The target is a winged helix-turn-helix domain-containing protein from Moraxella.

Target sequence: MNTLDSYKALILAYLKTGATLEPMTALNLWGCWSLSQRITELKQDGYPIQSRMTTAPSGKRHAIYWIEPSDITKLTGVMA

Starting nanobody, numbered sequentially along the chain: EVQLQESGGGLVQAGGSLRLSCAASGSLAGYDVFGWYRQAPGKQREVVAVIVTGGPPLYVDSVKGRFTISRDNAKNTVYLQMNSLKPEDTAVYYCNVSSLYDPALDEWGKGTLVTVSS

Folding the sequences together gives this model.
Amino acid sequence: MNTLDSYKALILAYLKTGATLEPMTALNLWGCWSLSQRITELKQDGYPIQSRMTTAPSGKRHAIYWIEPSDITKLTGVMA
Amino acid sequence: EVQLQESGGGLVQAGGSLRLSCAASGSLAGYDVFGWYRQAPGKQREVVAVIVTGGPPLYVDSVKGRFTISRDNAKNTVYLQMNSLKPEDTAVYYCNVSSLYDPALDEWGKGTLVTVSS
């Protein structure tokens, strides 16, 4: 396991709570500068992560990531 | 597959300590992500601590320096040592074992209540 696997584990754990995740959140919470790359890897391994582009207060566009509540229930057996 | 059972919760005064245990019914071989989550009344479940096999433990900022996640592979058990407890730590604590590489490997405990009084 490497540091990128640790970031992937944190990202996945966060998304499984039903929260939405943005690059600034990943940077602030974990020092992760590479959220989009980690998301791509998780999707390749079969995680049903959704994304949408949005605009920050600064005017800068970025992605928001989440797992749909129904998919969280399917993955965990727990209502999101 | 494996079933998880948390224990060690209870009522404790602020500043106190508790040690949570999460015992698996069988081998945790095949799982590589181990975590503790918590859910306070009326709030969304949140991550507390996560450890990947071979990697360092990672914590949410609000518990850094106070909580420690660890594993005992021989006992198929995950631990959460909680020191310097605060009333805001009051929640049901859930253990999770999962895999980065197989979404079907995802098991949750039923939770243990931790109440921290002032």

Nothing here was measured in an assay; all structures and effects on binding are a model's predictions.

## Aspartate at 98

What does p.Ser98Asp do in CDR3? Predicted binding is weaker, so the starting nanobody remains the parent, the design on which the next mutant is built. Ser98 only grazes target Lys16. An aspartate might seem a natural partner for that lysine, but the mutant cannot be placed reliably on the target, leaving the cause open.

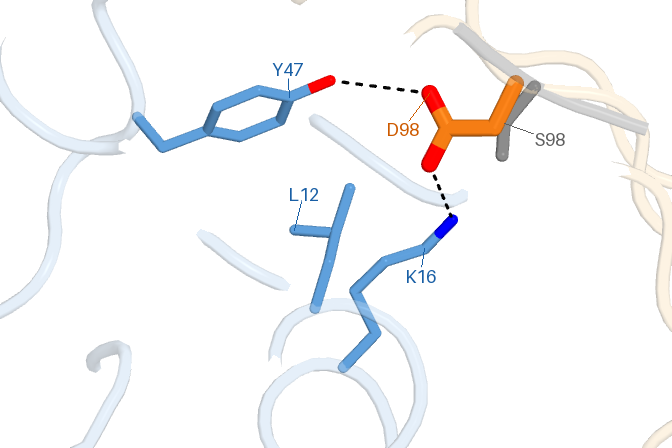
The p.Ser98Asp site, with the old side chain gray, the new one orange, and target Leu12, Lys16 and Tyr47 blue. Dashes in these pictures mark polar contacts in a single prediction; some don't hold up in repeat predictions, and the text doesn't count them.

## Lysine at 52

How does p.Val52Lys fare in CDR2? It ranks higher and becomes the parent. Valine touches target Met1 and Asp5, whereas lysine rests against Asp5 alone. Opposite charges may help, although no salt bridge appears. Binder Val47, Leu58 and Asp106 also gain contacts with target Tyr14, Tyr7 and Thr76, respectively.

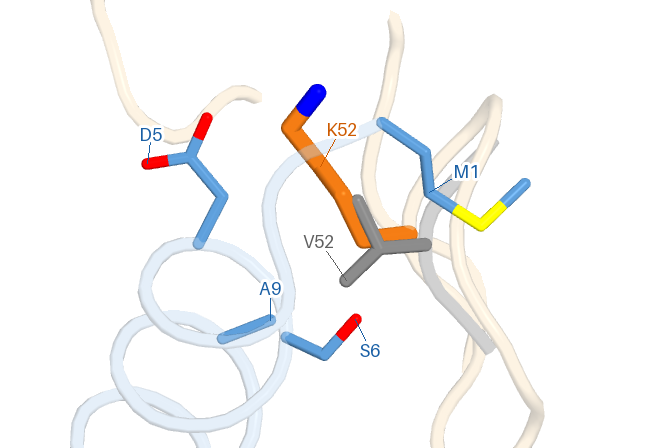
The p.Val52Lys site with target Met1, Asp5, Ser6 and Ala9.

## Alanine at 98

What if p.Ser98Ala removes the serine hydroxyl? Predicted binding is essentially unchanged, and the parent stays. Alanine brushes target Lys16 as lightly as serine does, suggesting that the hydroxyl contributes little. The recently gained contacts with target Tyr14 and Tyr7 disappear at no evident cost.

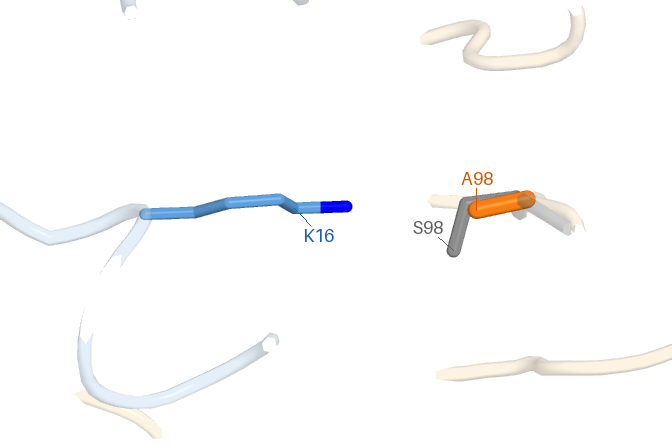
The p.Ser98Ala site beside target Lys16.

## Tyrosine at 96

What is the effect of p.Asn96Tyr in the framework? The mutant is a poorer predicted binder and is dropped. Tyrosine keeps asparagine's hydrogen bond to target Lys16 and adds packing against it, while binder Pro103 loses target Gly46. The bulky ring may shift CDR3 enough to outweigh the local gain.

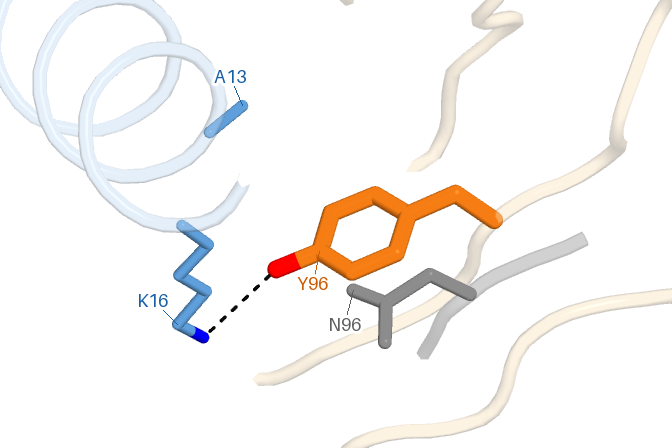
The p.Asn96Tyr site with target Ala13 and Lys16.

## Tyrosine at 58

What comes of p.Leu58Tyr in CDR2? The predicted effect is positive, and the mutation is kept. Leucine lies against target Ser6, Tyr7 and Leu10; tyrosine retains Leu10 and trades the others for Trp30. An aromatic ring plausibly suits this hydrophobic pair well enough to offset lost contacts, which include those of binder Val47, Val50 and Asp106 with target Tyr14, Ala9 and Thr76.

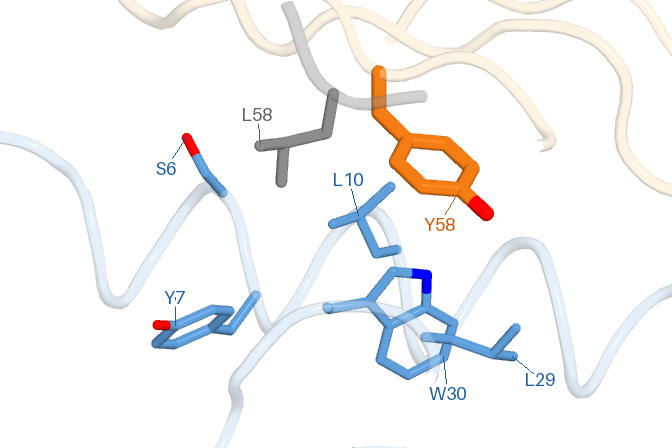
The p.Leu58Tyr site with target Ser6, Tyr7, Leu10, Leu29 and Trp30.

## Histidine at 50

Where does p.Val50His rank? Far lower than the parent, so valine stays. This CDR2 valine sits against Leu10 on a target helix. The mutant has no dependable modelled pose, but a larger, more polar ring may fit poorly against that nonpolar surface.

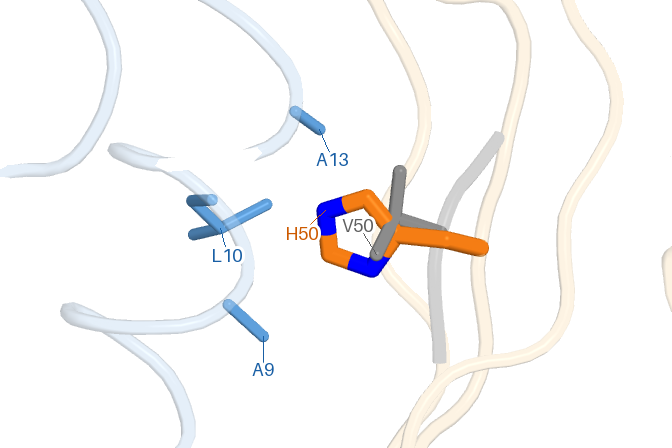
The p.Val50His mutant laid onto the parent's pose, with target Ala9, Leu10 and Ala13.

## Positions 30, 52 and 103

What happens when p.Gly30Ser/p.Lys52Thr/p.Pro103Ile alters all three CDRs? The mutant is a better predicted binder and becomes the parent. Binder residue 30 has no lasting contact before or after, and residue 52 switches from target Asp5 to Met1. Isoleucine keeps proline's contacts with the target loop at Gly46 and Tyr47 but exchanges Asp45 for Leu75, a sensible hydrophobic match.

Binder Asp32 and Leu100 also pick up target Met1, and binder Tyr37 gains a hydrogen bond to the backbone of target Ala13. Meanwhile, binder Asn96 loses its bond to target Lys16, and Leu100 leaves target Ala9. No single mutation can take the credit.

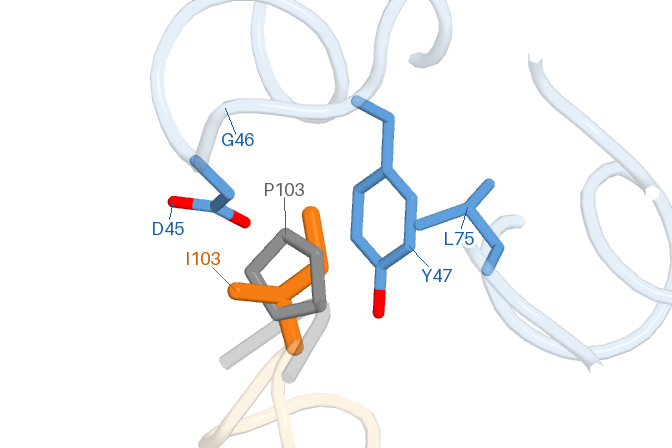
The p.Pro103Ile site with target Asp45, Gly46, Tyr47 and Leu75.

## Tryptophan at 32

How does CDR1 respond to p.Asp32Trp? Predicted binding is much weaker, and the parent is retained. Aspartate touches target Met1, while tryptophan finds no consistent partner. Binder Leu100 and Tyr101 lose Met1 too, and binder Trp108 loses target Val78. The large ring probably disturbs the cluster around the target's N-terminus.

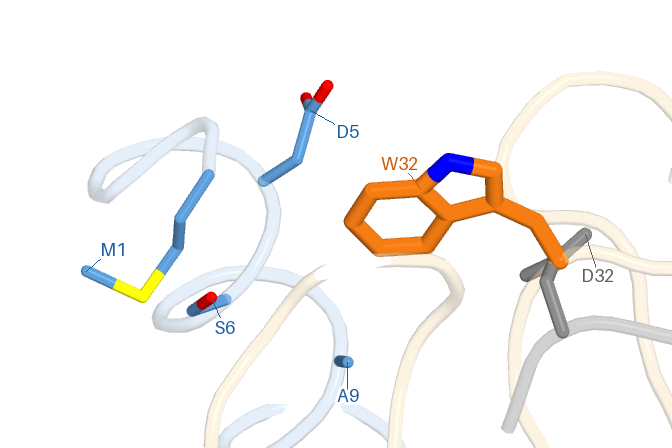
The p.Asp32Trp site with target Met1, Asp5, Ser6 and Ala9.

## Proline at 58

What follows from p.Tyr58Pro? The mutant is inferior by the score and is set aside. Proline makes no lasting contact where tyrosine reaches target Leu10 and Trp30. Losing that packing is the likely cost, even though binder Asn96 regains its hydrogen bond to target Lys16.

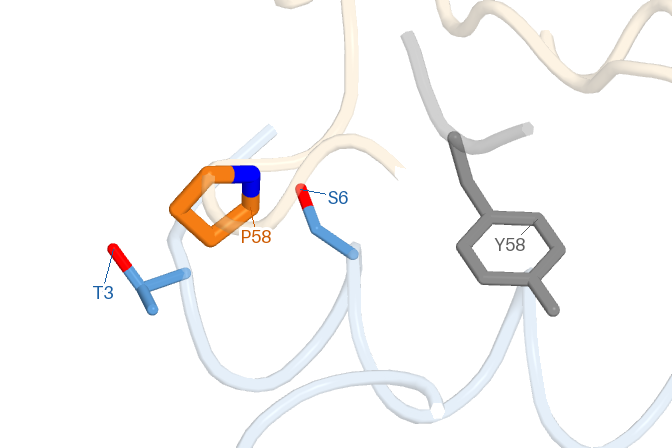
The p.Tyr58Pro site, with the parent laid onto the mutant's pose near target Thr3 and Ser6.

## Asparagine at 33

What does p.Val33Asn bring to CDR1? The predicted effect is strongly negative, so valine remains. It nestles against target Ala9, whereas asparagine only skims Ala9 and Leu12. A polar amide seems ill suited to this nonpolar spot. Binder Tyr37 also loses its hydrogen bond to target Ala13, and binder Val50 and Tyr101 part from target Leu10 and Met1.

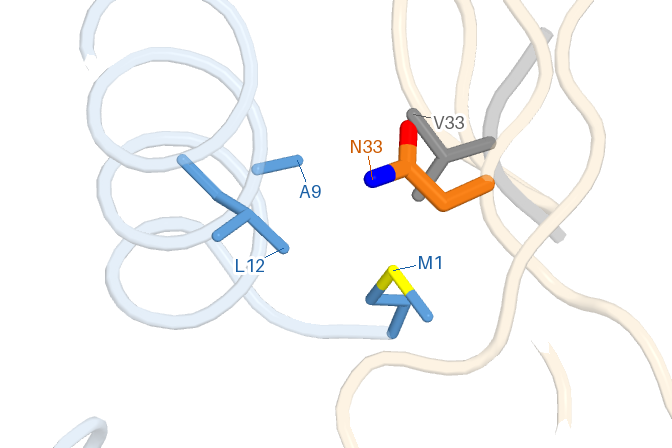
The p.Val33Asn site with target Met1, Ala9 and Leu12.

## Positions 32, 58 and 103

How does p.Asp32Asn/p.Tyr58Leu/p.Ile103Pro compare with the parent? It ranks far lower and is discarded. Asn32 still touches target Met1, but the two reversions give up target Trp30 and Leu75, while leucine returns to target Ser6 and Tyr7. Binder Tyr101 also loses its packing against target Met1 and Asp5. Reduced hydrophobic contact is a plausible cause, though the three effects cannot be separated.

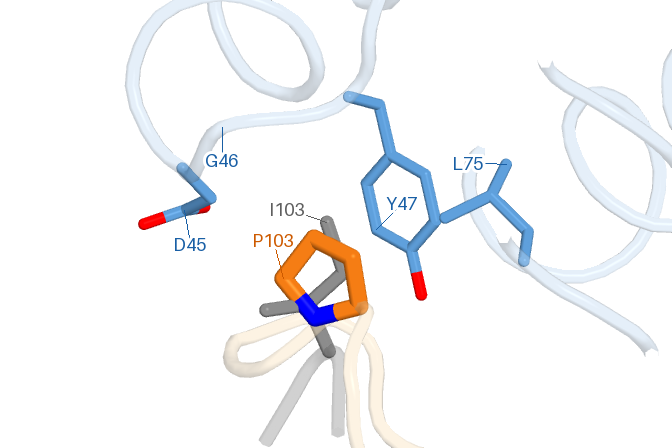
The p.Ile103Pro site with target Asp45, Gly46, Tyr47 and Leu75.

## Positions 52, 53 and 54

What if p.Thr52Ile/p.Thr53Val/p.Gly54His rewrites a stretch of CDR2? The result is a much poorer predicted binder, and the parent stands. Residue 52 moves from target Met1 to Asp5, residue 53 loses its faint touch on Met1, and residue 54 still only grazes it. Binder Leu100, Tyr101 and Ile103 lose packing against target Met1, Asp5 and Gly46, respectively, suggesting that the disturbance spreads to CDR3.

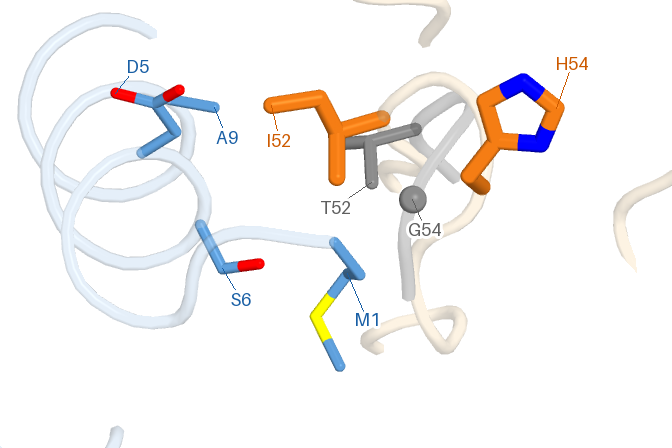
The p.Thr52Ile/p.Gly54His sites with target Met1, Asp5, Ser6 and Ala9.

## Phenylalanine at 100

How does p.Leu100Phe play out in CDR3? Predicted binding is far weaker, and leucine is kept. Leu100 fits among target Met1, Asp5 and Lys8. A broad, rigid ring may be too much for that space, but without a trustworthy pose for the mutant this remains a guess.

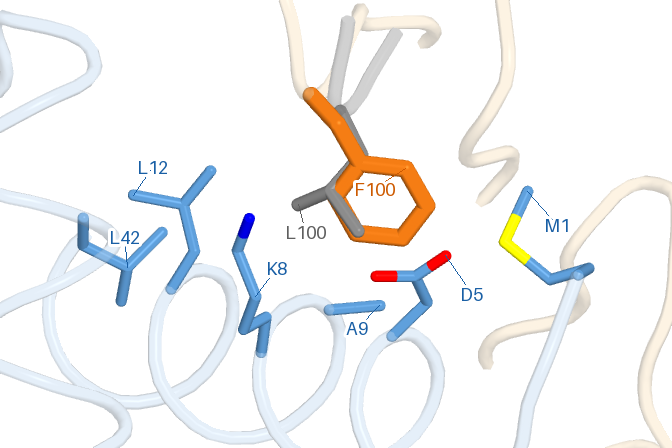
The p.Leu100Phe site with target Met1, Asp5, Lys8, Ala9, Leu12 and Leu42.

## Positions 50, 52 and 101

What is the combined effect of p.Val50Met/p.Thr52His/p.Tyr101Ala? The predicted effect is negative, and none is carried forward. Methionine adds target Ala9 to valine's contact with Leu10. Histidine trades target Met1 for Asp5, Ser6 and Ala9, hydrogen-bonding to Ser6. Alanine, however, loses tyrosine's packing against target Met1 and Asp5 and its hydrogen bond to Asp5. Binder Asp32 and Leu100 also release Met1, so these losses may outweigh the added CDR2 contacts.

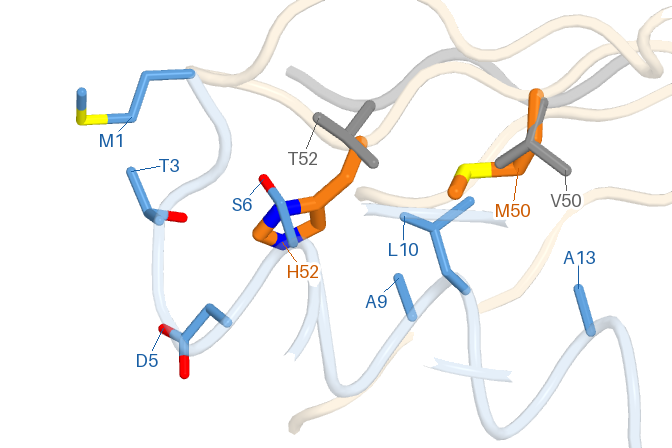
The p.Val50Met/p.Thr52His sites with target Met1, Asp5, Ser6, Ala9 and Leu10.

## Histidine at 54

What does p.Gly54His do on its own? It ranks lower and is not kept. Glycine lightly touches target Met1, while histidine has no regular contact. Binder Tyr101 loses its packing against target Met1 and Asp5, which suggests an indirect cost, perhaps through a change in loop shape.

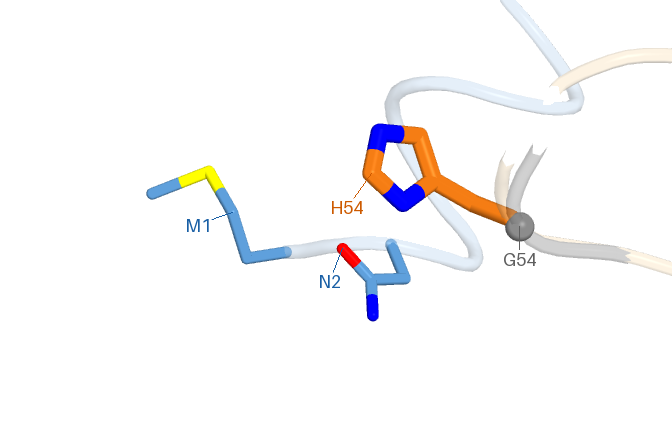
The p.Gly54His site with target Met1 and Asn2.

## Positions 32, 53 and 103

Where does p.Asp32Asn/p.Thr53Ile/p.Ile103Tyr land? It is far inferior by the score, leaving the parent in place. The local contacts do not explain this: Asn32 keeps target Met1, residue 53 goes from grazing Met1 to a backbone-to-backbone hydrogen bond with it, and Tyr103 adds target Pro48 to isoleucine's partners.

Elsewhere, binder Tyr37 loses its bond to target Ala13, and binder Tyr101 its packing against target Met1 and Asp5. Both mutants carrying p.Asp32Asn share these losses, but that mutation is never tested alone.

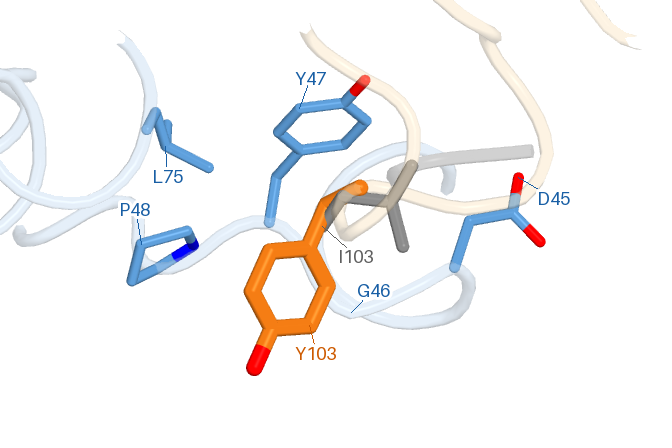
The p.Ile103Tyr site with target Asp45, Gly46, Tyr47, Pro48 and Leu75.

## Arginine at 54

What about p.Gly54Arg? The mutant is a much poorer predicted binder, so glycine stays. Arginine makes fuller contact with target Met1 than glycine does, yet binder Tyr101 stops packing against Met1 and Asp5. Histidine here brings the same loss, suggesting that the loop needs glycine's small size or backbone freedom.

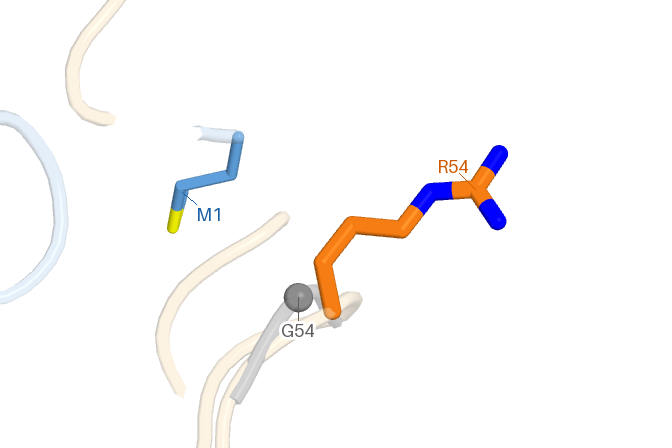
The p.Gly54Arg site beside target Met1.

## Leucine at 98

How does p.Ser98Leu fare? The predicted effect is large and negative, and serine is retained. Serine only just reaches target Lys16, and the mutant yields no reliable complex for comparison. With alanine tolerated and both aspartate and leucine disfavored, limited room is the simplest inference.

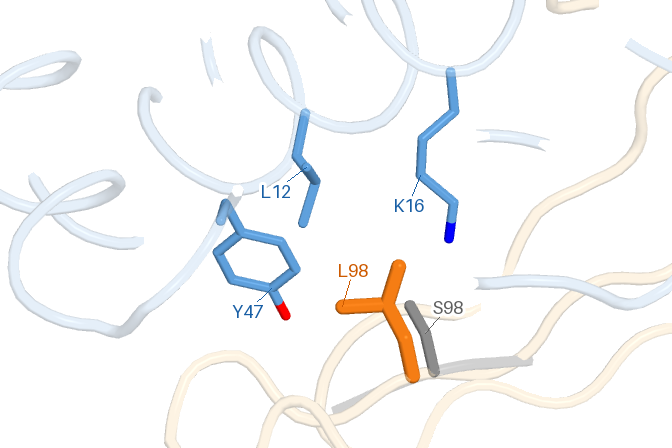
The p.Ser98Leu site with target Leu12, Lys16 and Tyr47.

## The resulting design

Which design ranks highest overall? The nanobody carrying p.Gly30Ser/p.Val52Thr/p.Leu58Tyr/p.Pro103Ile, which is a far better predicted binder than the starting one. Its interface is modelled with moderate confidence.

Final sequence: EVQLQESGGGLVQAGGSLRLSCAASGSLASYDVFGWYRQAPGKQREVVAVITTGGPPYYVDSVKGRFTISRDNAKNTVYLQMNSLKPEDTAVYYCNVSSLYDIALDEWGKGTLVTVSS

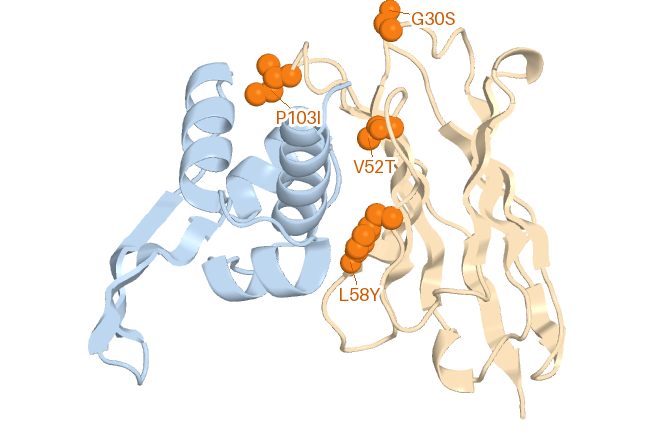
The whole final complex, with the target pale blue, the binder pale orange and side chains that differ from the start as orange spheres.

What does this target want from a binder? The predictions favor well-fitted hydrophobic contacts: an aromatic ring at binder position 58 against target Leu10 and Trp30, compact nonpolar valines at 33 and 50 against target Ala9 and Leu10, and leucine at 100 among target Met1, Asp5 and Lys8. Binder Ile103 reaches target Gly46, Tyr47 and Leu75, although its benefit is never isolated.

Binder Asp32, Thr52, Leu100 and Tyr101 gather around target Met1, with Tyr101 also hydrogen-bonding to target Asp5; many lower-ranked mutants loosen this cluster. Further support comes from binder residues that were never varied: Tyr37 and Gln44 hydrogen-bond to the target backbone at Ala13 and Thr17, Asp106 forms a salt bridge with target Lys16, and Trp108 lies against target Lys16, Thr76 and Val78.

The predictions argue against polar replacements at binder positions 33 and 50, proline at 58, and added bulk at 32, 54, 96, 98 and 100. They favor preserving the existing fit over adding a local contact that unsettles it.